Mutations in a minibinder directed at a DUF6935 domain

A surface that mixes aromatic rings with charges of both signs poses a double problem: a binder must cover the rings without leaving the neighbouring polar groups short of partners. The site considered here, on a DUF6935 domain-containing protein from an Erysipelotrichia bacterium, is such a surface, and the binder is an 80-residue minibinder. All structures and effects described come from computational prediction rather than measurement, and real binding may differ.

Target sequence: MEKTFTYEKIPQNVEELKALSNLHDEYEVASLVVLVLAAYEHNVEEMINMYDYLNGPSEVSRYQRQFIDDRLKGKEYVARSYFNGTSPENNYTPEIPYSITVRDNPYSYDQEGYVTLFITSSGADSDRKVQLRKKGDQYFLWECYLWPDIRIPVKDDPWA

Starting binder sequence: DRNREKLREIRRKIYKAQEALKDGDITFDEFTERMEEIKREFEEKEKNGEIDVEPDKDLKETVNQDPEDIRENLGVPPDN

In silico complex, binder last:
Amino acid sequence: MEKTFTYEKIPQNVEELKALSNLHDEYEVASLVVLVLAAYEHNVEEMINMYDYLNGPSEVSRYQRQFIDDRLKGKEYVARSYFNGTSPENNYTPEIPYSITVRDNPYSYDQEGYVTLFITSSGADSDRKVQLRKKGDQYFLWECYLWPDIRIPVKDDPWA
Amino acid sequence: DRNREKLREIRRKIYKAQEALKDGDITFDEFTERMEEIKREFEEKEKNGEIDVEPDKDLKETVNQDPEDIRENLGVPPDN
Repeated sequence: MEKTFTYEKIPQNVEELKALSNLHDEYEVASLVVLVLAAYEHNVEEMINMYDYLNGPSEVSRYQRQFIDDRLKGKEYVARSYFNGTSPENNYTPEIPYSITVRDNPYSYDQEGYVTLFITSSGADSDRKVQLRKKGDQYFLWECYLWPDIRIPVKDDPWA
Repeated sequence: DRNREKLREIRRKIYKAQEALKDGDITFDEFTERMEEIKREFEEKEKNGEIDVEPDKDLKETVNQDPEDIRENLGVPPDN
């Protein structure tokens, strides 16, 4: 199963993020992780606040903040790579409205209270995963695997 | 669907270890020991033909993952 979500803009703060979803749909929440990572290049502090909101009961530590900086600073294309229509050749530049497709597999729901969903990066050979944990009727980010091994944009590749 | 239930048992142990690490109930060294035991259990069941790993590539990747990488992806700072 797969679901595609479209968004007119990248949220600029937690209040705008809250307006997009009540966190009841796990596919929608997984797509919001992409949006929040994409906010890094616009405002790092607000991106961290939004990421913390998506983590729910799991607080974003100073260590995790540094981890995010290490993965995204100077590599903002990593987040953009998960938008449909992007590629190394177009500097991972999506058209607006932004479009994200989220997929499951036969094992996505095998652990009660958790879900693992998959998102295609145009810069990777295999889908990357997001793990969510259910709390009541809402889903929150448990583990994010969207960070590593995204091909650099063609414009930045000296051997392209 | 006996093989799928065995996969669920392995996955449950992984999530319980991750919960304990993230909650601060165990150290990273204790987490590593649990992950190594889970890996040995998975490998033993795989050798005995008790695990159907297709299409569950994610579980196989997770049991072979460096526990340090799992800690990082959980957002848990290093203890040592």

In the starting model, binder helix 1 runs from target Tyr107 and Asp110, past Gln111 and Tyr114, to Arg133, Trp142 and Glu143. A binder loop also meets Tyr107, and helix 3 faces target Lys129. Helix 4 and the following loop reach target Tyr63, Phe67, Arg71 and the stretch from Trp142 to Tyr145. Each step makes one mutation in the binder and is compared with the reference, the best design up to that point.

Step 1. Leu74Lys, in helix 4, comes out far behind in the prediction and is discarded. The leucine lies against target Trp142 and Glu143. With lysine, the binder cannot be placed reliably, so its new contacts are unknown. Although a nearby glutamate might seem to invite a positive charge, the position probably needs a nonpolar side chain.

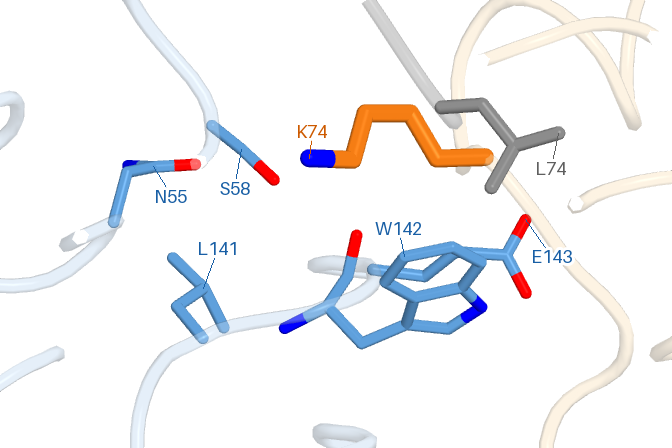
Leu74Lys, overlaid on the earlier design's pose near target Leu141, Trp142 and Glu143, with the old side chain gray, the new one orange and target residues blue. Each close-up shows one of several predicted models, with close polar atoms joined by dashes; some don't hold up in repeat predictions, and the text doesn't count them.

Step 2. Tyr15Ile, in helix 1, ranks higher and becomes the reference. Isoleucine keeps the tyrosine's contacts with target Gln111 and Tyr114 but gives up its hydrogen bond to Gln131. Elsewhere, binder Asp58 reaches target Phe118, and the backbones of binder Asn73 and target Cys144 form a hydrogen bond. A more compact side chain may let the rest of the binder settle better, outweighing the lost bond.

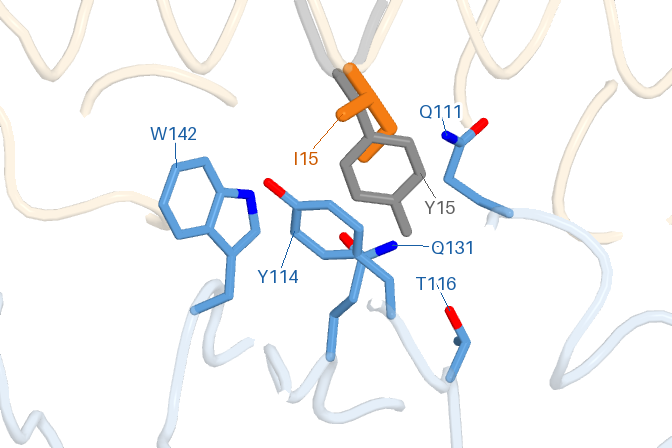
Tyr15Ile with target Gln111, Tyr114, Gln131 and Trp142.

Step 3. Gln18Lys, also in helix 1, is expected to enhance affinity and is carried forward. The glutamine's hydrogen bond to target Trp142 gives way to a salt bridge with Glu143 and a hydrogen bond to Tyr145. Binder Gln65 also engages Tyr145, while binder Asn73 loses its contacts with that ring and with Cys144. The new charge pair is the likeliest source of the gain.

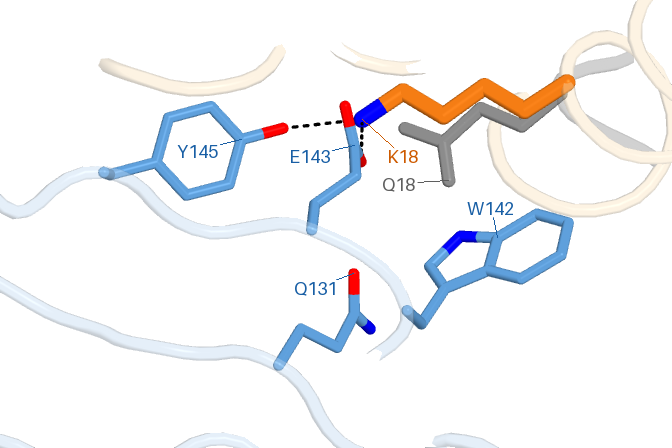
Gln18Lys with target Trp142, Glu143 and Tyr145.

Step 4. Ile15His gives a poorer predicted binder, so isoleucine stays. Histidine still meets target Gln111 and Tyr114, but not Trp142, which the isoleucine touches in this reference. Hydrogen bonds from binder Arg8, Arg12 and Gln65 also disappear. Taken with the original tyrosine, this suggests that a flat ring fits the position less well than a compact, branched side chain.

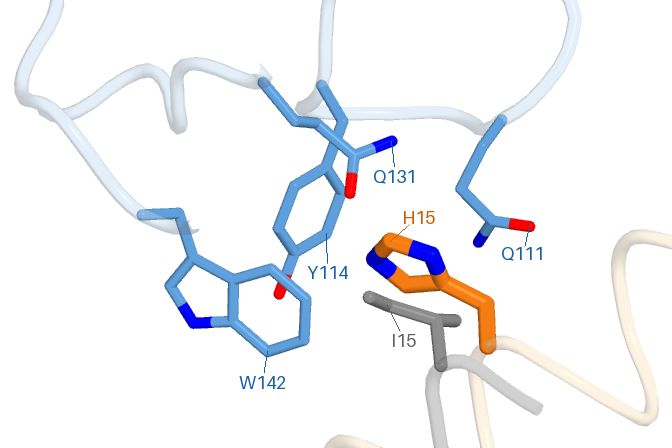
Ile15His with target Gln111, Tyr114 and Trp142.

Step 5. Leu74Val leaves the ranking essentially unchanged, and the reference stands. The shorter valine remains against target Glu143 but no longer reaches Trp142, while binder Lys22 gains a hydrogen bond to the backbone of that tryptophan. Direct contact between position 74 and Trp142 therefore appears dispensable, at least with this small nonpolar replacement.

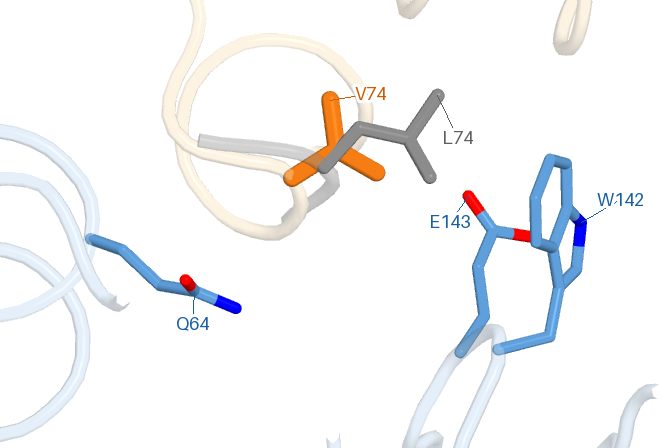
Leu74Val with target Gln64, Trp142 and Glu143.

Step 6. Asp56Lys, in the loop before helix 3, is expected to hurt and is not kept. The aspartate rests against target Tyr107, whereas the lysine finds no lasting partner on the target. The salt bridge between binder Arg8 and target Asp110 is lost as well. Reversing the charge may unsettle this end of the interface, where the binder already carries several arginines.

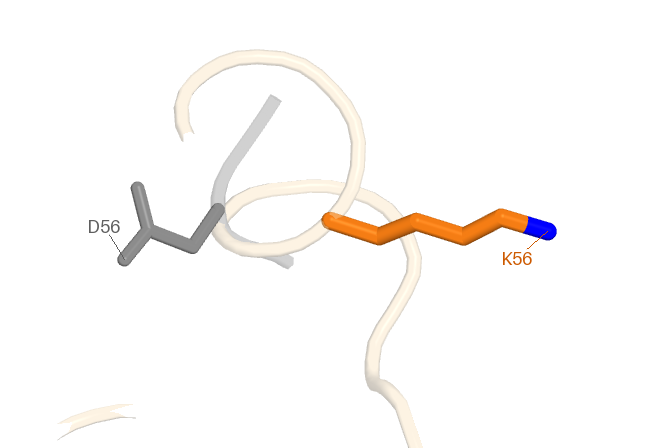
Asp56Lys, with the old binder overlaid on the new pose and no target residue near enough to be drawn.

Step 7. Leu7Asp, early in helix 1, neither helps nor hurts in the prediction and is not adopted. Although the leucine touches target Tyr107 in the starting model, it has no consistent contact in this reference, and the aspartate only grazes the ring. The position seems peripheral enough to tolerate a change from nonpolar to charged.

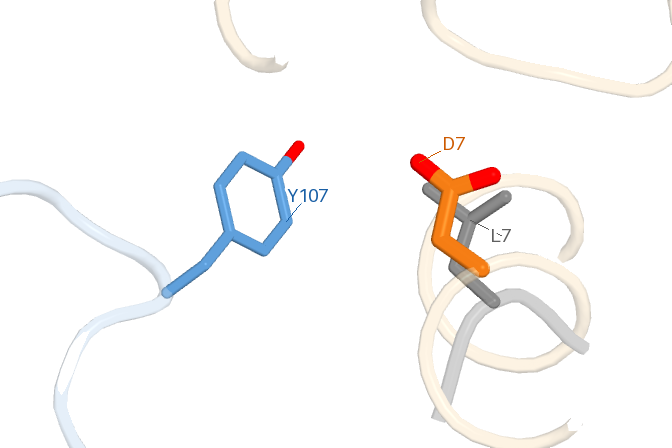
Leu7Asp with target Tyr107.

Step 8. Glu19Asp, in helix 1, ranks far lower and is rejected. The glutamate forms a salt bridge with target Arg133, accepts a hydrogen bond from Tyr114 and lies against Trp142. Aspartate retains only the tryptophan contact. It has the same charge but is one methylene shorter, which apparently leaves its carboxylate out of reach of both polar partners.

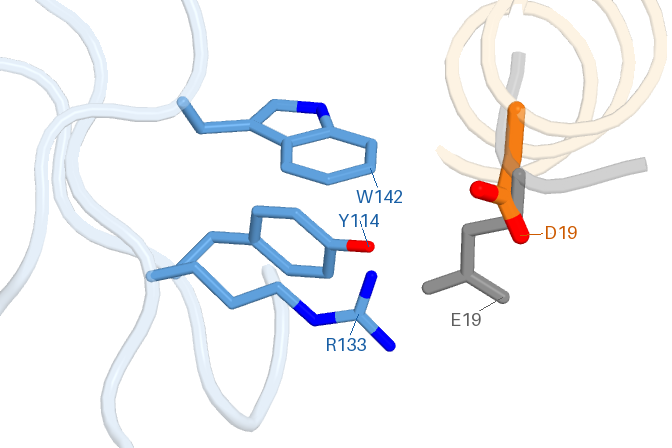
Glu19Asp with target Tyr114, Arg133 and Trp142.

Step 9. With Asn73Met, in helix 4, the prediction is about level, and asparagine is retained. Both residues touch target Phe67 and hydrogen-bond to Gln64 through their own backbone. Methionine spreads over Glu143, Cys144 and Tyr145 but lacks the hydrogen bond that asparagine makes to the Cys144 backbone in this reference. The added packing and the lost bond may roughly cancel.

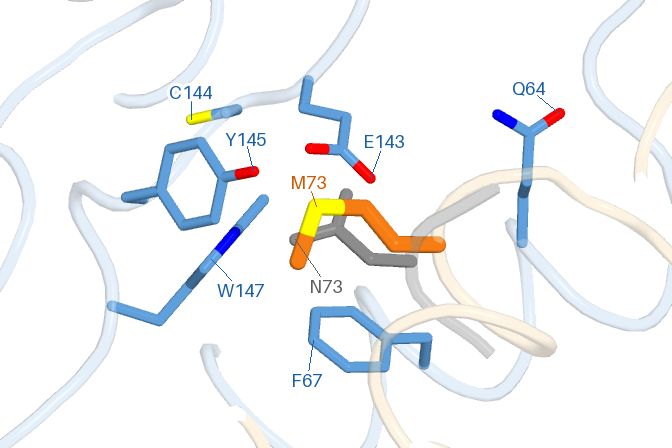
Asn73Met with target Gln64, Phe67, Glu143, Cys144 and Tyr145.

Step 10. Gln65Met, in the loop between helices 3 and 4, comes out ahead in the prediction and joins the reference. Glutamine both touches and hydrogen-bonds to target Tyr145, while methionine keeps only the packing. Its flexible thioether plausibly suits the aromatic ring better than an amide does. Other shifts may contribute: binder Lys22 bonds to the target Trp142 backbone, binder Arg71 bonds to target Tyr63, and binder Asn73 moves from target Gln64 and Phe67 toward Glu143.

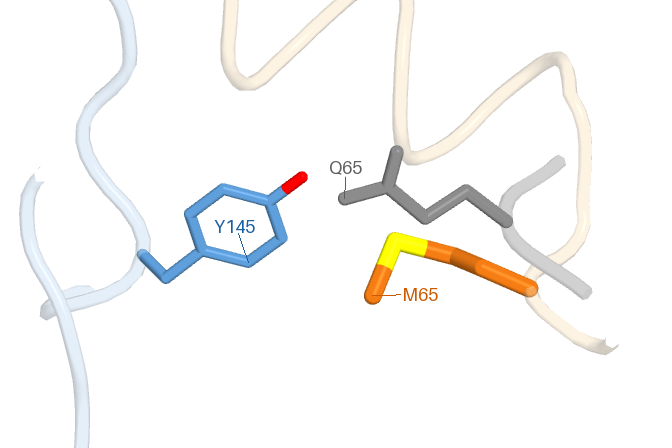
Gln65Met with target Tyr145.

Step 11. Asp58Glu, in helix 3, makes no appreciable difference to the ranking, and aspartate stays. Either acid lies against target Phe118 and Lys129 and forms a salt bridge with the lysine. Unlike position 19, this one accepts both lengths, perhaps because the flexible lysine can follow the carboxylate.

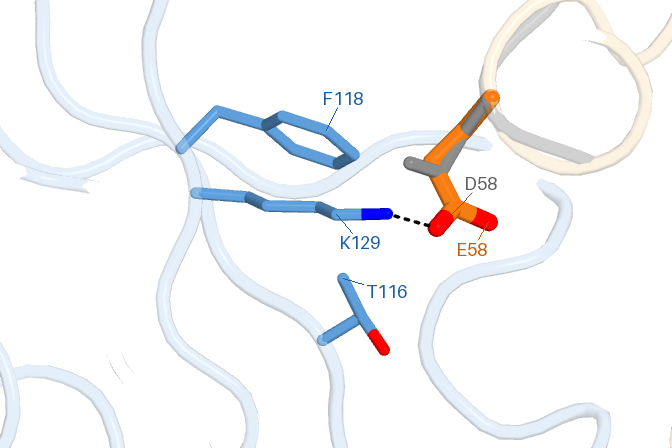
Asp58Glu with target Phe118 and Lys129.

Step 12. Asp56Phe is expected to reduce affinity and is dropped. Phenylalanine extends the aspartate's contact with target Tyr107 to Asn105 and Pro106. Across the interface, however, binder Lys22 loses its hydrogen bond to the target Trp142 backbone, and binder Asn73 loses its contact with Glu143 and its backbone bond with Cys144. Broader local contact does not pay here, possibly because the larger residue alters the loop or the seating of the binder.

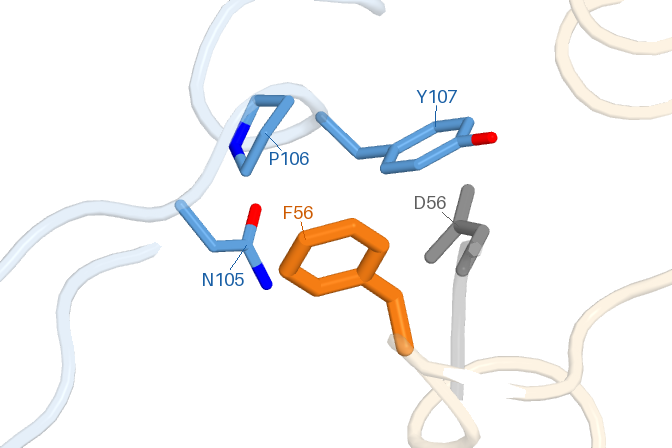
Asp56Phe with target Asn105, Pro106 and Tyr107.

Step 13. Lys18Trp is a much poorer predicted binder, and lysine remains. Tryptophan still touches target Glu143 but cannot form the salt bridge. Binder Lys22 loses its bond to the target Trp142 backbone, and binder Asn73 comes away from Cys144. Along with step 3, this argues that the positive charge matters, although the bulk of the indole may add to the penalty.

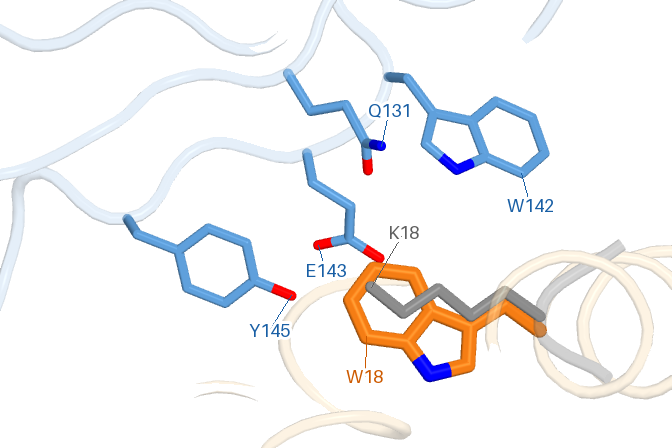
Lys18Trp with target Trp142, Glu143 and Tyr145.

Step 14. Ile15Thr ranks about even with the reference, which is left as it is. Threonine keeps the contacts with target Gln111 and Tyr114, loses Trp142 and adds a hydrogen bond to Gln111. Since histidine also loses Trp142 and ranks lower, that contact alone is unlikely to decide the outcome. The compact, beta-branched shape shared by threonine and isoleucine may count for more than hydrophobicity.

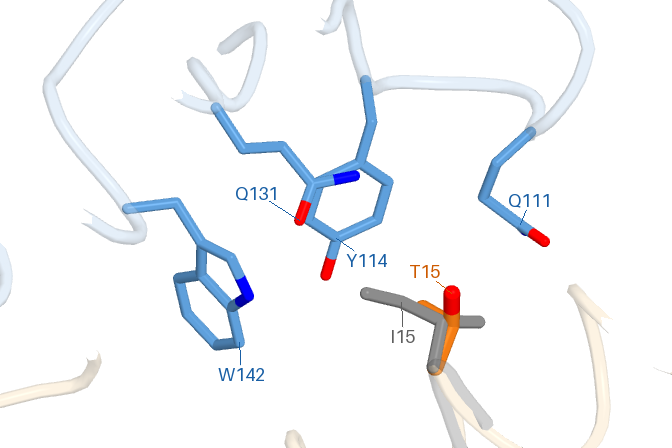
Ile15Thr with target Gln111, Tyr114 and Trp142.

Step 15. Leu74Ile falls behind in the prediction, so leucine is kept. Isoleucine touches target Glu143 but not Trp142, and the Lys22 and Asn73 contacts lost in step 12 are lost again. Valine also gives up Trp142 and is beta-branched, yet is tolerated in an earlier reference. The local contacts do not explain the difference.

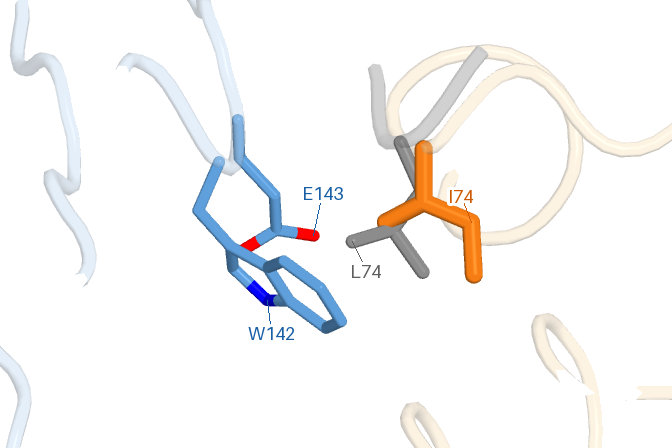
Leu74Ile with target Trp142 and Glu143.

Step 16. Asp56Glu ranks lower and is set aside. Glutamate preserves the charge and the contact with target Tyr107, and even adds a hydrogen bond to it, but the same Lys22 and Asn73 contacts disappear. With lysine, phenylalanine and glutamate all behind, the short aspartate may serve the shape of the binder's loop in a way that target contacts do not reveal.

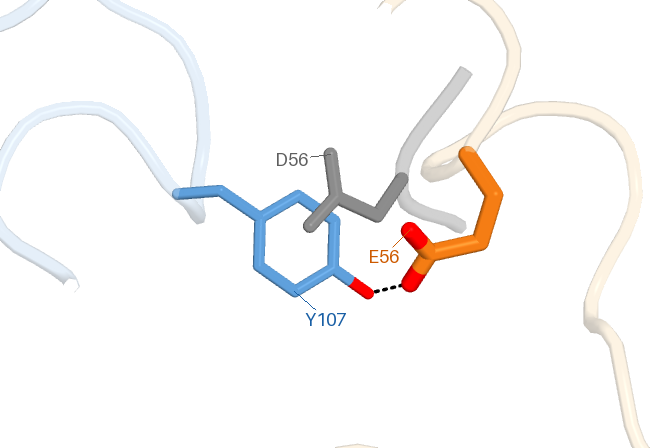
Asp56Glu with target Tyr107.

Step 17. Ile15Pro is expected to hurt severely and is not taken forward. Proline still meets target Gln111 and Tyr114 but loses Trp142. Binder Arg11 gains contact with target Tyr107 and a salt bridge to Asp110, while the Lys22 and Asn73 contacts again lapse. Proline lacks the amide hydrogen needed within a helix, so it probably distorts helix 1, which carries much of the interface.

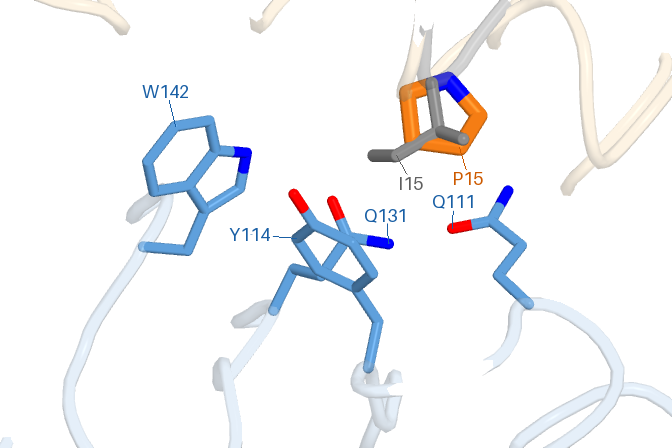
Ile15Pro with target Gln111, Tyr114 and Trp142.

Step 18. Thr62Asn, in helix 3, yields a poorer predicted binder, and threonine is retained. Both side chains hydrogen-bond to target Lys129, so the local contact does not account for the result. The same Lys22 and Asn73 contacts are lost, which could reflect a small shift in the pose, though its cause is unclear.

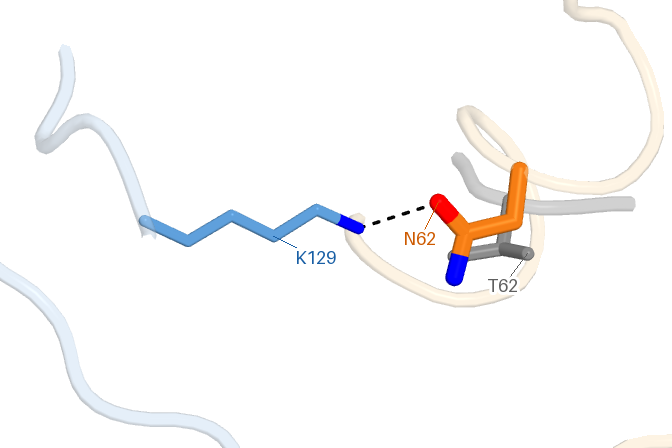
Thr62Asn with target Lys129.

The best design overall is the reference from step 10, carrying Tyr15Ile/Gln18Lys/Gln65Met. It ranks far above the starting binder, and its interface is predicted with confidence.

Final binder sequence: DRNREKLREIRRKIIKAKEALKDGDITFDEFTERMEEIKREFEEKEKNGEIDVEPDKDLKETVNMDPEDIRENLGVPPDN

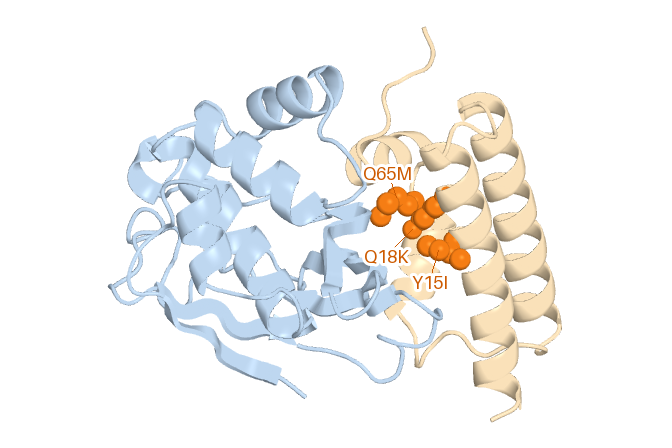
The whole final complex, with the target pale blue, the binder pale orange and the side chains that differ from the start as orange spheres.

Against this target, the predictions favor precisely placed charges on helix 1: a glutamate at binder position 19, long enough to reach target Arg133 and Tyr114, and a lysine at 18 to pair with Glu143. Position 15 does best with a compact branched residue, isoleucine or threonine, against target Gln111 and Tyr114. Methionine is preferred to glutamine at 65, beside target Tyr145, and leucine suits 74, beside Trp142 and Glu143, with valine tolerated. Aspartate at 56 meets target Tyr107, while either acid at 58 and threonine at 62 engage Lys129. Binder Arg4 and Arg8 pair with target Asp110, Glu72 pairs with target Arg71, and Pro77 and Pro78 cover Tyr63, though these positions are untested. Positions 7 and 73 tolerate the replacements tried.

The largest predicted penalties come from lysine at 74, aspartate at 19, tryptophan at 18 and proline at 15. The predictions also disfavor tyrosine or histidine at 15, isoleucine at 74, asparagine at 62 and every replacement tried at 56. A new local contact is not enough by itself: the predictions favor designs that also preserve the binder's fit along target Trp142 to Tyr145.